# Reading an Interface Through Substitutions: A Minibinder for a SocA-like Panacea Domain Protein

The target is an antitoxin SocA-like Panacea domain-containing protein from Bacteria, and the binder is a 63-residue minibinder.

Target sequence: MVAYRQDRINNAICYFAAEHRRRAQKPAYQTYIYKYLALFDFRILQETGRPALDIGYDAYEKGPVPRHLYDTRATHRNRCYKLVPEGENSIIIEPSKRPNLEFFSAYEIEVMNELLERFAHPWITTDDLIEATHDITAWKRAWTSRGDRDKVPMSYEDNFEGLAKKTQENLSPAEESFIVHKSLKELSA

Starting binder sequence: NTFFELLRQAFEAFMALLAAREETDDEEIREELIEALEALWEFYDELFEAFLKNRARRRRRRR

Predicted starting complex, target first:
Amino acid sequence: MVAYRQDRINNAICYFAAEHRRRAQKPAYQTYIYKYLALFDFRILQETGRPALDIGYDAYEKGPVPRHLYDTRATHRNRCYKLVPEGENSIIIEPSKRPNLEFFSAYEIEVMNELLERFAHPWITTDDLIEATHDITAWKRAWTSRGDRDKVPMSYEDNFEGLAKKTQENLSPAEESFIVHKSLKELSA
Amino acid sequence: NTFFELLRQAFEAFMALLAAREETDDEEIREELIEALEALWEFYDELFEAFLKNRARRRRRRR
Repeated sequence: MVAYRQDRINNAICYFAAEHRRRAQKPAYQTYIYKYLALFDFRILQETGRPALDIGYDAYEKGPVPRHLYDTRATHRNRCYKLVPEGENSIIIEPSKRPNLEFFSAYEIEVMNELLERFAHPWITTDDLIEATHDITAWKRAWTSRGDRDKVPMSYEDNFEGLAKKTQENLSPAEESFIVHKSLKELSA
Repeated sequence: NTFFELLRQAFEAFMALLAAREETDDEEIREELIEALEALWEFYDELFEAFLKNRARRRRRRR
């Protein structure tokens, strides 16, 4: 279970939005922020065995989408950022306060900054972010298995290929860490 | 490396505690084992952080 889960989610969104606006000289569209969240969360998962955010995603053709944030997009409220409609088709995320990065490790902040360095430029489009999310193993496995569906649930476990079939001596440190995380989450349920 | 070996030992201890919990029906003992698992998780988390820092330092030194 991720401590301070909601604060981490809200401040990650706030940080990505604030920094994207500053660096790219563009509004932080909700669609950009969804891709930043997925890239961050699955990068931390892959490297540490622990999700950074512990949220549910659905795999769409255009990449992972945070299910709860998407479903509540019309009514969602919090103290860190606002959802601002732009015309009929777009939502901008505006920071309401300075992001509080005390919820994140130095490594997590480094990963967020690496993503911003790669994608927060005036010439980067939503399609560039979508393409990057197509390299996420959990997305690829969920999307490949979709059949006729327009969206399919993703799981953090699917980001680790063959995990259930490995013996303990063949596990990487991140895979061991994930098993510990999953075991503790199951005990708390 | 030493951090990897320590992580493996902590992981094995975690799995052993899980197995011990499954071997008992006594609610008080099961709750005590949950507390031990949570304490071991906190230790494991700190150890994993040290592992990541050591790995990052080694990558920088090679450059």

Every structure and every binding effect described here is inferred by computation; none has been measured.

## 1. Candidate L37M

The first candidate carries the substitution L37M, in helix 2 of the binder. In the working design, here the starting sequence, Leu37 makes only slight contact with the target's Leu187.

Computationally, the binder carrying L37M is predicted to bind comparably to the working design, which therefore stays as it was. Met37 rests more fully against Leu187. Leucine and methionine are both uncharged and hydrophobic, which probably explains why the exchange costs little; the added contact brings no predicted gain.

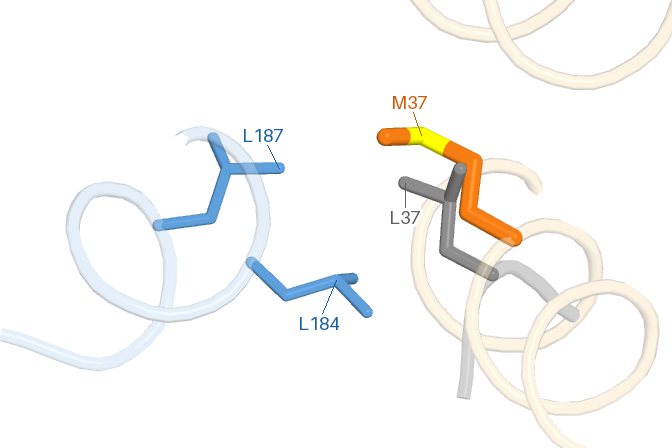
Close-up of L37M, with the old side chain in gray, the new one in orange and the target's Leu184 and Leu187 in blue. Each close-up shows one of several predicted models, with close polar atoms joined by dashes; the text follows the consensus of the predictions, so the two can differ.

## 2. Candidate W41R

Trp41 also lies in helix 2, where it packs against the target's Arg50, Val180 and Leu184. The substitution W41R replaces a large aromatic side chain with a long, positively charged one.

With the working design as the baseline, W41R raises the predicted affinity for the target, and it is carried forward. Arg41 keeps the contacts with Val180 and Leu184 but loses the packing on Arg50, while the binder's Glu38 now touches Leu184. A likely reason is that the hydrocarbon part of arginine can cover nonpolar neighbors while its charge stays near water.

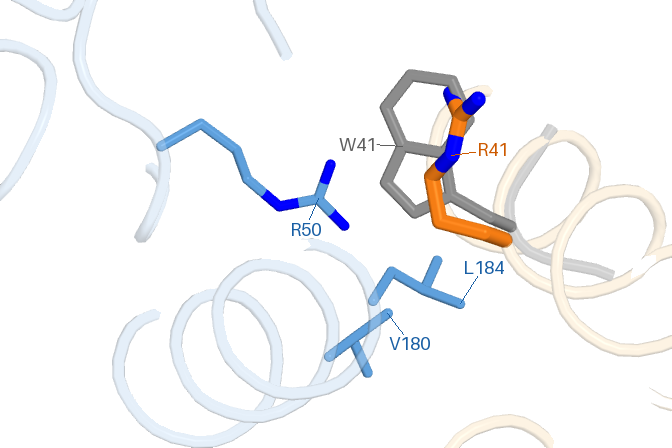
Close-up of W41R beside the target's Arg50, Val180 and Leu184.

## 3. Candidate F11R

Phe11 sits in helix 1 and touches more of the target than most binder residues do: Gln168, Leu171, Glu176, Ile179 and Val180. F11R puts a positive charge in its place.

Relative to the working design, F11R seems to disfavor complex formation strongly, according to the prediction, and the working design is kept. The model finds no reliable placement for Arg11 on the target. The probable cause is the loss of an aromatic side chain among Leu171, Ile179 and Val180, where a charge is poorly accommodated.

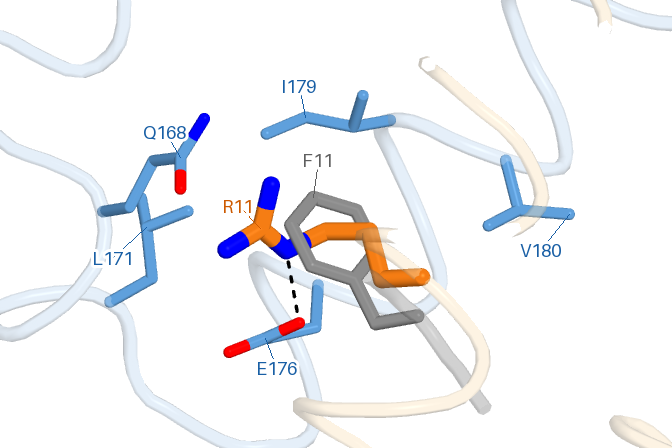
Close-up of F11R beside the target's Gln168, Leu171, Glu176, Ile179 and Val180.

## 4. Candidate F11R/L52H/A56Y

This candidate combines F11R with two substitutions in helix 2, L52H and A56Y. Leu52 packs on the target's Thr48, whereas Ala56 has no steady contact with the target.

F11R/L52H/A56Y within the binding region of the binder is predicted to disfavor binding to the target by a large margin, so nothing is carried forward. None of the three new side chains settles into a trustworthy position. F11R alone has already given a large predicted loss, so it may account for much of this one; the shares of L52H and A56Y cannot be read here.

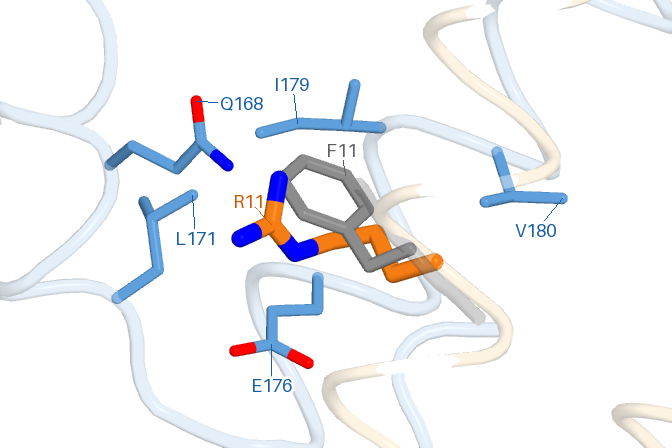
Close-up of F11R, from the candidate F11R/L52H/A56Y, beside the target's Gln168, Leu171, Glu176, Ile179 and Val180.

## 5. Candidate R21Y/F48M/A50G

Three substitutions arrive together: R21Y in helix 1, and F48M and A50G in helix 2. Arg21 only grazes the target's Leu187, Phe48 packs on Thr48, Pro173 and Ser177, and Ala50 has no steady target contact.

It is R21Y/F48M/A50G whose consequences for binding are reported here: predicted binding improves, and all three substitutions are carried forward. Tyr21 now packs on Leu187, and Met48 keeps only Pro173. The binder's Tyr44 gains hydrogen bonds to Glu176 and to the backbone of Pro173, while its Met15 loses Ile179. An aromatic ring suits Leu187 better than a charge would, but the gain belongs to the set, since no candidate separates its members.

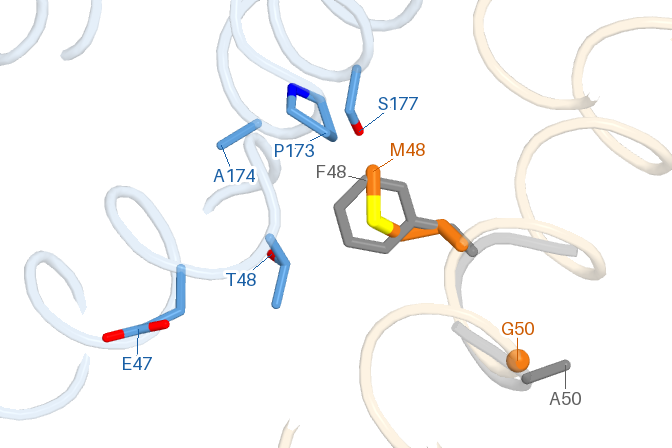
Close-up of F48M and A50G beside the target's Glu47, Thr48, Pro173, Ala174 and Ser177.

## 6. Candidate L52H

L52H now stands alone. Leu52, in helix 2, packs on the target's Thr48, and histidine is more polar and can form hydrogen bonds.

Once L52H is made, the interaction with the target is undermined, the prediction suggests, and the working design stands. His52 actually gains contacts: it packs on Glu47 and Thr48 and hydrogen-bonds to the backbone of Glu47. Elsewhere, the binder's Phe51 loses Pro173. Perhaps the cost of taking a polar ring out of water outweighs the new bond, but the contacts alone do not explain the result.

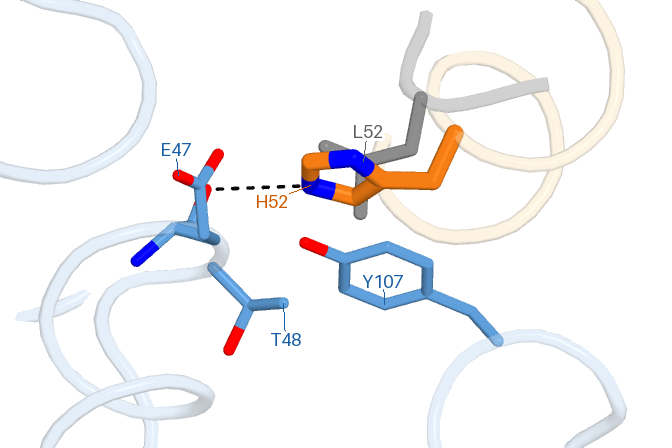
Close-up of L52H beside the target's Glu47, Thr48 and Tyr107.

## 7. Candidate A56Y

A56Y is also tried on its own. Ala56, one helical turn beyond Leu52, has no steady contact with the target, so tyrosine offers a much larger surface.

Computationally, the binder carrying A56Y is expected to bind comparably to the working design, which is retained. Tyr56 packs on the target's Glu110, while the binder's Arg8 loses its packing on Glu169. The gain and the loss may offset each other; in any case, added size at this position brings no predicted benefit.

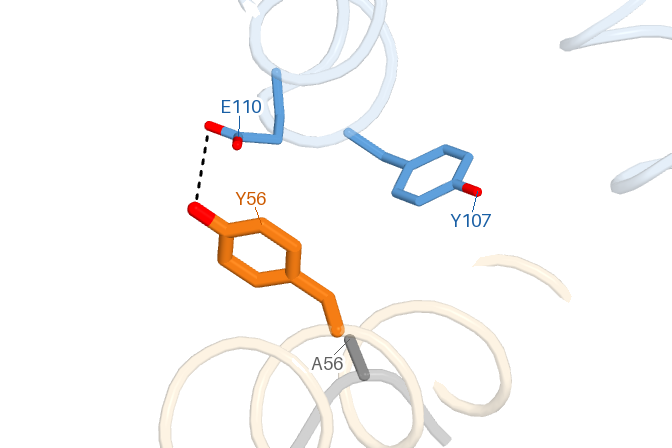
Close-up of A56Y beside the target's Tyr107 and Glu110.

## 8. Candidate F11R/D45Y/F51Y

Here F11R is joined by D45Y and F51Y, both in helix 2. Phe11 has its broad set of contacts, Asp45 forms a salt bridge with the target's Arg50, and Phe51 packs on Pro173.

With the working design as the baseline, F11R/D45Y/F51Y greatly lowers the predicted affinity for the target, and it is set aside. Arg11 keeps only Gln168 and Glu176, Tyr45 packs on Arg50 without a salt bridge, and Tyr51 has no steady contact. The binder's Arg8 also loses its contacts with Glu169, Leu171 and Glu176, although its Glu42 picks up a salt bridge with Arg50. Losing Phe11's nonpolar contacts is a likely contributor; the effects of D45Y and F51Y remain unseparated.

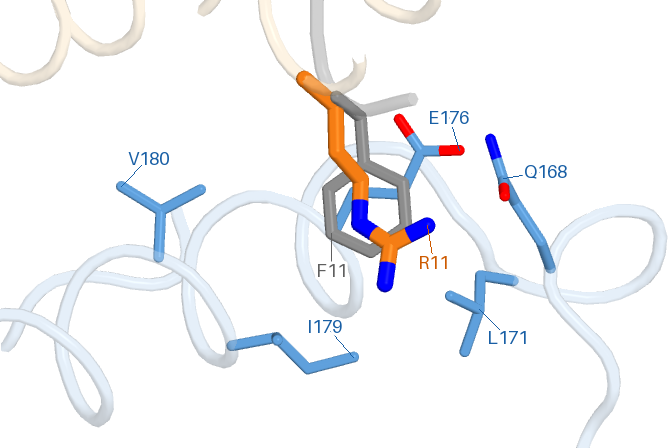
Close-up of F11R, from the candidate F11R/D45Y/F51Y, beside the target's Gln168, Leu171, Glu176, Ile179 and Val180.

## 9. Candidate L37K

L37K returns to the position where methionine was tried. Leu37 lightly touches the target's Leu184 and Leu187, and lysine brings a positive charge to that spot.

Relative to the working design, L37K seems to disfavor complex formation with the target, and the predicted loss is large. The working design is unchanged. Lys37 has no dependable modelled position. A charge beside two leucines is a plausible cause, since neither can pair with it.

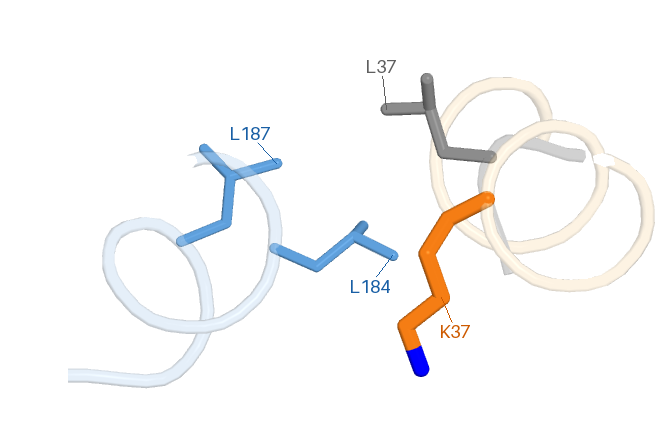
Close-up of L37K, laid onto the earlier design's pose, beside the target's Leu184 and Leu187.

## 10. Candidate L37V

L37V keeps position 37 hydrophobic but makes the side chain shorter. The leucine it replaces makes the same light contacts with Leu184 and Leu187.

L37V within the binding region of the binder is predicted to disfavor binding to the target, again by a wide margin, so Leu37 remains. Val37 packs on Leu184 but no longer touches Leu187. Valine's smaller size may matter, yet so large a loss is more than these modest contact changes explain.

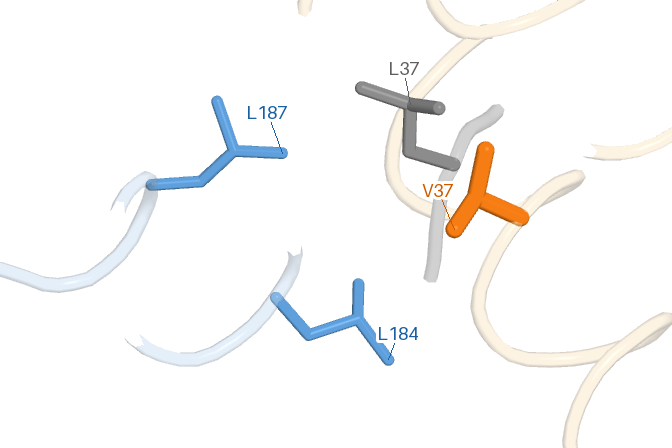
Close-up of L37V beside the target's Leu184 and Leu187.

## 11. Candidate A10I

Ala10 is in helix 1, next to Phe11 in sequence, but has no steady contact with the target. A10I replaces it with a larger hydrophobic residue.

It is A10I whose consequences for binding are reported here: binding improves in the prediction, and Ile10 joins the working design. Ile10 itself still makes no steady target contact. Around it, the binder's Asp45 adds packing on Arg50, and Phe51 loses Pro173. The benefit may be indirect, through packing inside the binder, but the target contacts do not establish this.

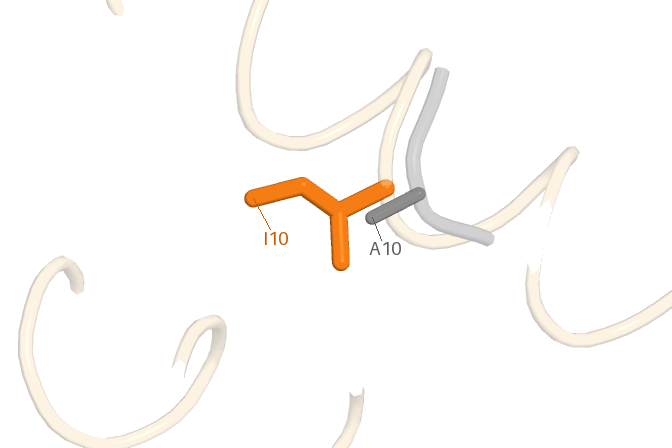
Close-up of A10I, where no target residue lies close enough to be drawn.

## 12. Candidate F11R

F11R is now tested with Ile10 beside it. Phe11 still packs on the target's Gln168, Leu171, Glu176, Ile179 and Val180.

Once F11R is made, the interaction with the target is severely undermined, by the model's estimate, and Phe11 is kept. Arg11 again lacks a credible placement. The same inference holds as before: a charged side chain is a poor replacement for an aromatic one among nonpolar neighbors, and the new Ile10 does not change that.

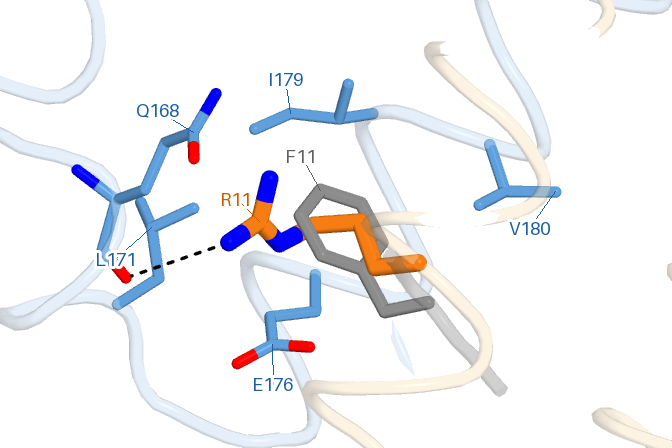
Close-up of F11R, in the design with Ile10, beside the target's Gln168, Leu171, Glu176, Ile179 and Val180.

## 13. Candidate R8A/L52H/A56Y

This candidate joins R8A in helix 1 to L52H and A56Y in helix 2. Arg8 packs on the target's Glu169 and Glu176, forms a salt bridge with Glu176 and hydrogen-bonds to the backbone of Leu171. Leu52 packs on Glu47, Thr48 and Tyr107, and Ala56 brushes Tyr107 and Glu110.

Computationally, the binder carrying R8A/L52H/A56Y is predicted to bind far less favorably than the working design, which is kept. Ala8 barely meets Glu176, His52 hydrogen-bonds to the backbone of Glu47, and Tyr56 packs on Glu110. Losing Arg8's charge pairing is a reasonable suspect, but R8A is never isolated.

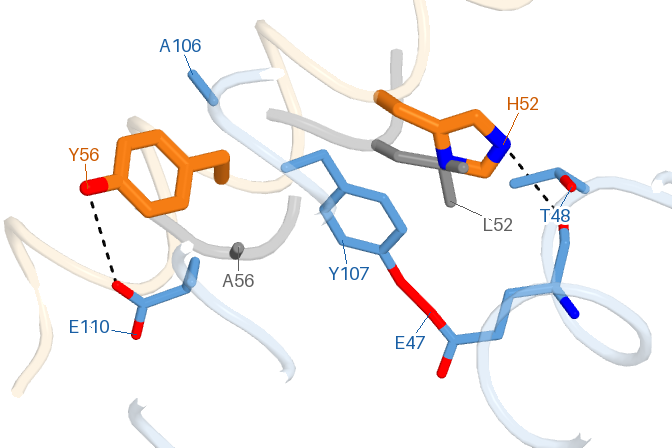
Close-up of L52H and A56Y, from the candidate R8A/L52H/A56Y, beside the target's Glu47, Thr48, Ala106, Tyr107 and Glu110.

## 14. Candidate L52H

L52H is again made singly, now with Ile10 present. Leu52 packs on Glu47, Thr48 and Tyr107 of the target.

With the working design as the baseline, L52H markedly lowers the predicted affinity for the target, and Leu52 stays. His52 packs on the same three residues. The binder's Arg59 gains salt bridges with Glu110 and Glu114, while Arg60 loses its own with Glu110 and Asp45 loses its packing on Arg50. Histidine's polarity may be unwelcome here, but the contacts do not account for the size of the loss.

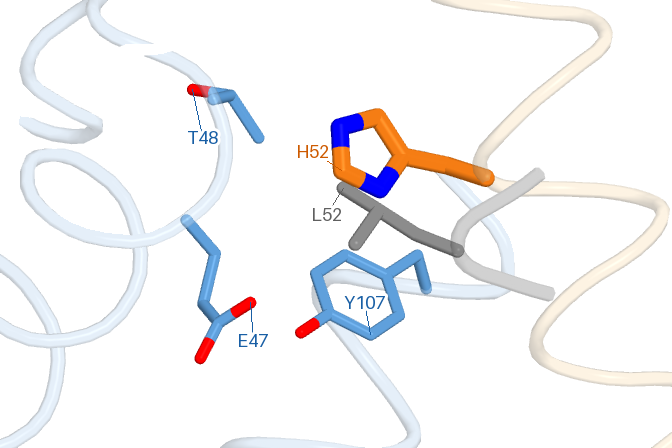
Close-up of L52H, in the design with Ile10, beside the target's Glu47, Thr48 and Tyr107.

## 15. Candidate F4K

Phe4, near the start of helix 1, packs on the target's Pro173. F4K exchanges its aromatic ring for a flexible, positively charged chain.

Relative to the working design, F4K seems to leave complex formation with the target unaffected, as far as the prediction can tell, and Phe4 is retained. Lys4 still packs on Pro173. The hydrocarbon portion of lysine probably stands in for the ring well enough at this single contact.

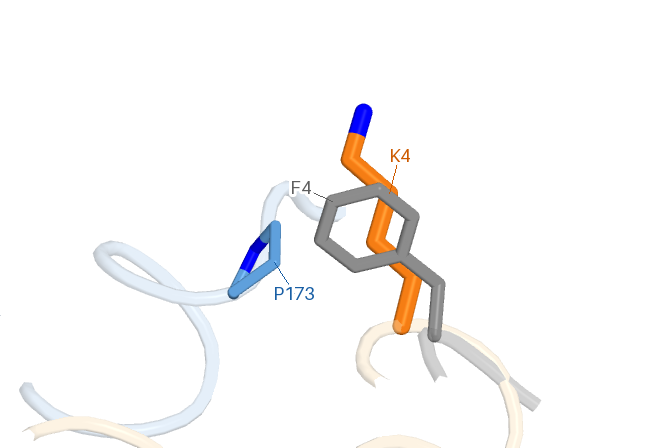
Close-up of F4K beside the target's Pro173.

## 16. Candidate F4K/F14V/A56Y

F4K and A56Y are combined with F14V, in helix 1. Phe4 packs on Pro173, Phe14 packs on Val180, Ser183 and Leu184, and Ala56 lightly touches Tyr107 and Glu110.

F4K/F14V/A56Y within the binding region of the binder is predicted to disfavor binding to the target strongly, and the working design stands. Val14 retains only Val180. Tyr56 gains hydrogen bonds to Arg43 and Glu114, while the binder's Tyr44 loses Glu176. Because F4K and A56Y each look neutral alone, the smaller side chain at position 14 is a natural suspect, though a combined effect is possible.

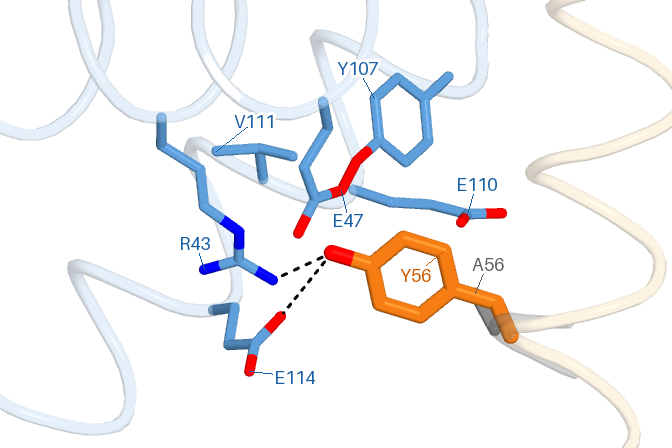
Close-up of A56Y, from the candidate F4K/F14V/A56Y, beside the target's Arg43, Glu47, Tyr107, Glu110, Val111 and Glu114.

## The resulting design

The best design overall is the one reached with A10I. It carries A10I/R21Y/W41R/F48M/A50G relative to the start, and its predicted binding is far better than the starting design's.

Final binder sequence: NTFFELLRQIFEAFMALLAAYEETDDEEIREELIEALEALREFYDELMEGFLKNRARRRRRRR

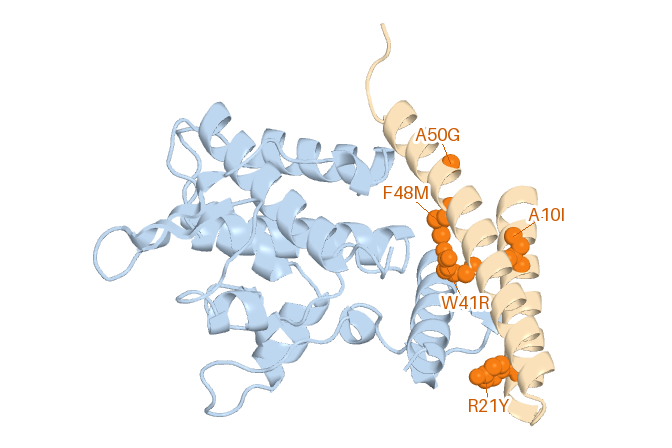
The whole final complex, with the target in pale blue, the binder in pale orange and the side chains that differ from the start as orange spheres.

## What this target wants from a binder

The predictions favor a nonpolar core from helix 1. Phe11 is its clearest anchor: every candidate with arginine there fares far worse. Phe14 covers the target's Val180, Ser183 and Leu184, and keeping it large seems prudent, although F14V was tried only in company. Position 37 accepts leucine or methionine, while lysine and valine are both heavily disfavored.

On helix 2, the predictions favor leucine at position 52 over histidine, even when histidine makes extra contacts. Arginine is preferred to tryptophan at position 41, and position 4 tolerates either phenylalanine or lysine against Pro173. Tyrosine at position 56 adds contacts but no predicted gain.

Charge appears useful where it meets its opposite: the binder's Arg8 with Glu176, Asp45 with Arg50, Arg55 with Glu47 and Arg60 with Glu110. These pairs are sensible to keep, though no candidate tests one alone. Tyr21, Met48 and Gly50 are favored only as a set, and Ile10 helps without touching the target. The broader lesson is to avoid placing charge in the nonpolar core, and not to judge a substitution by its number of contacts alone.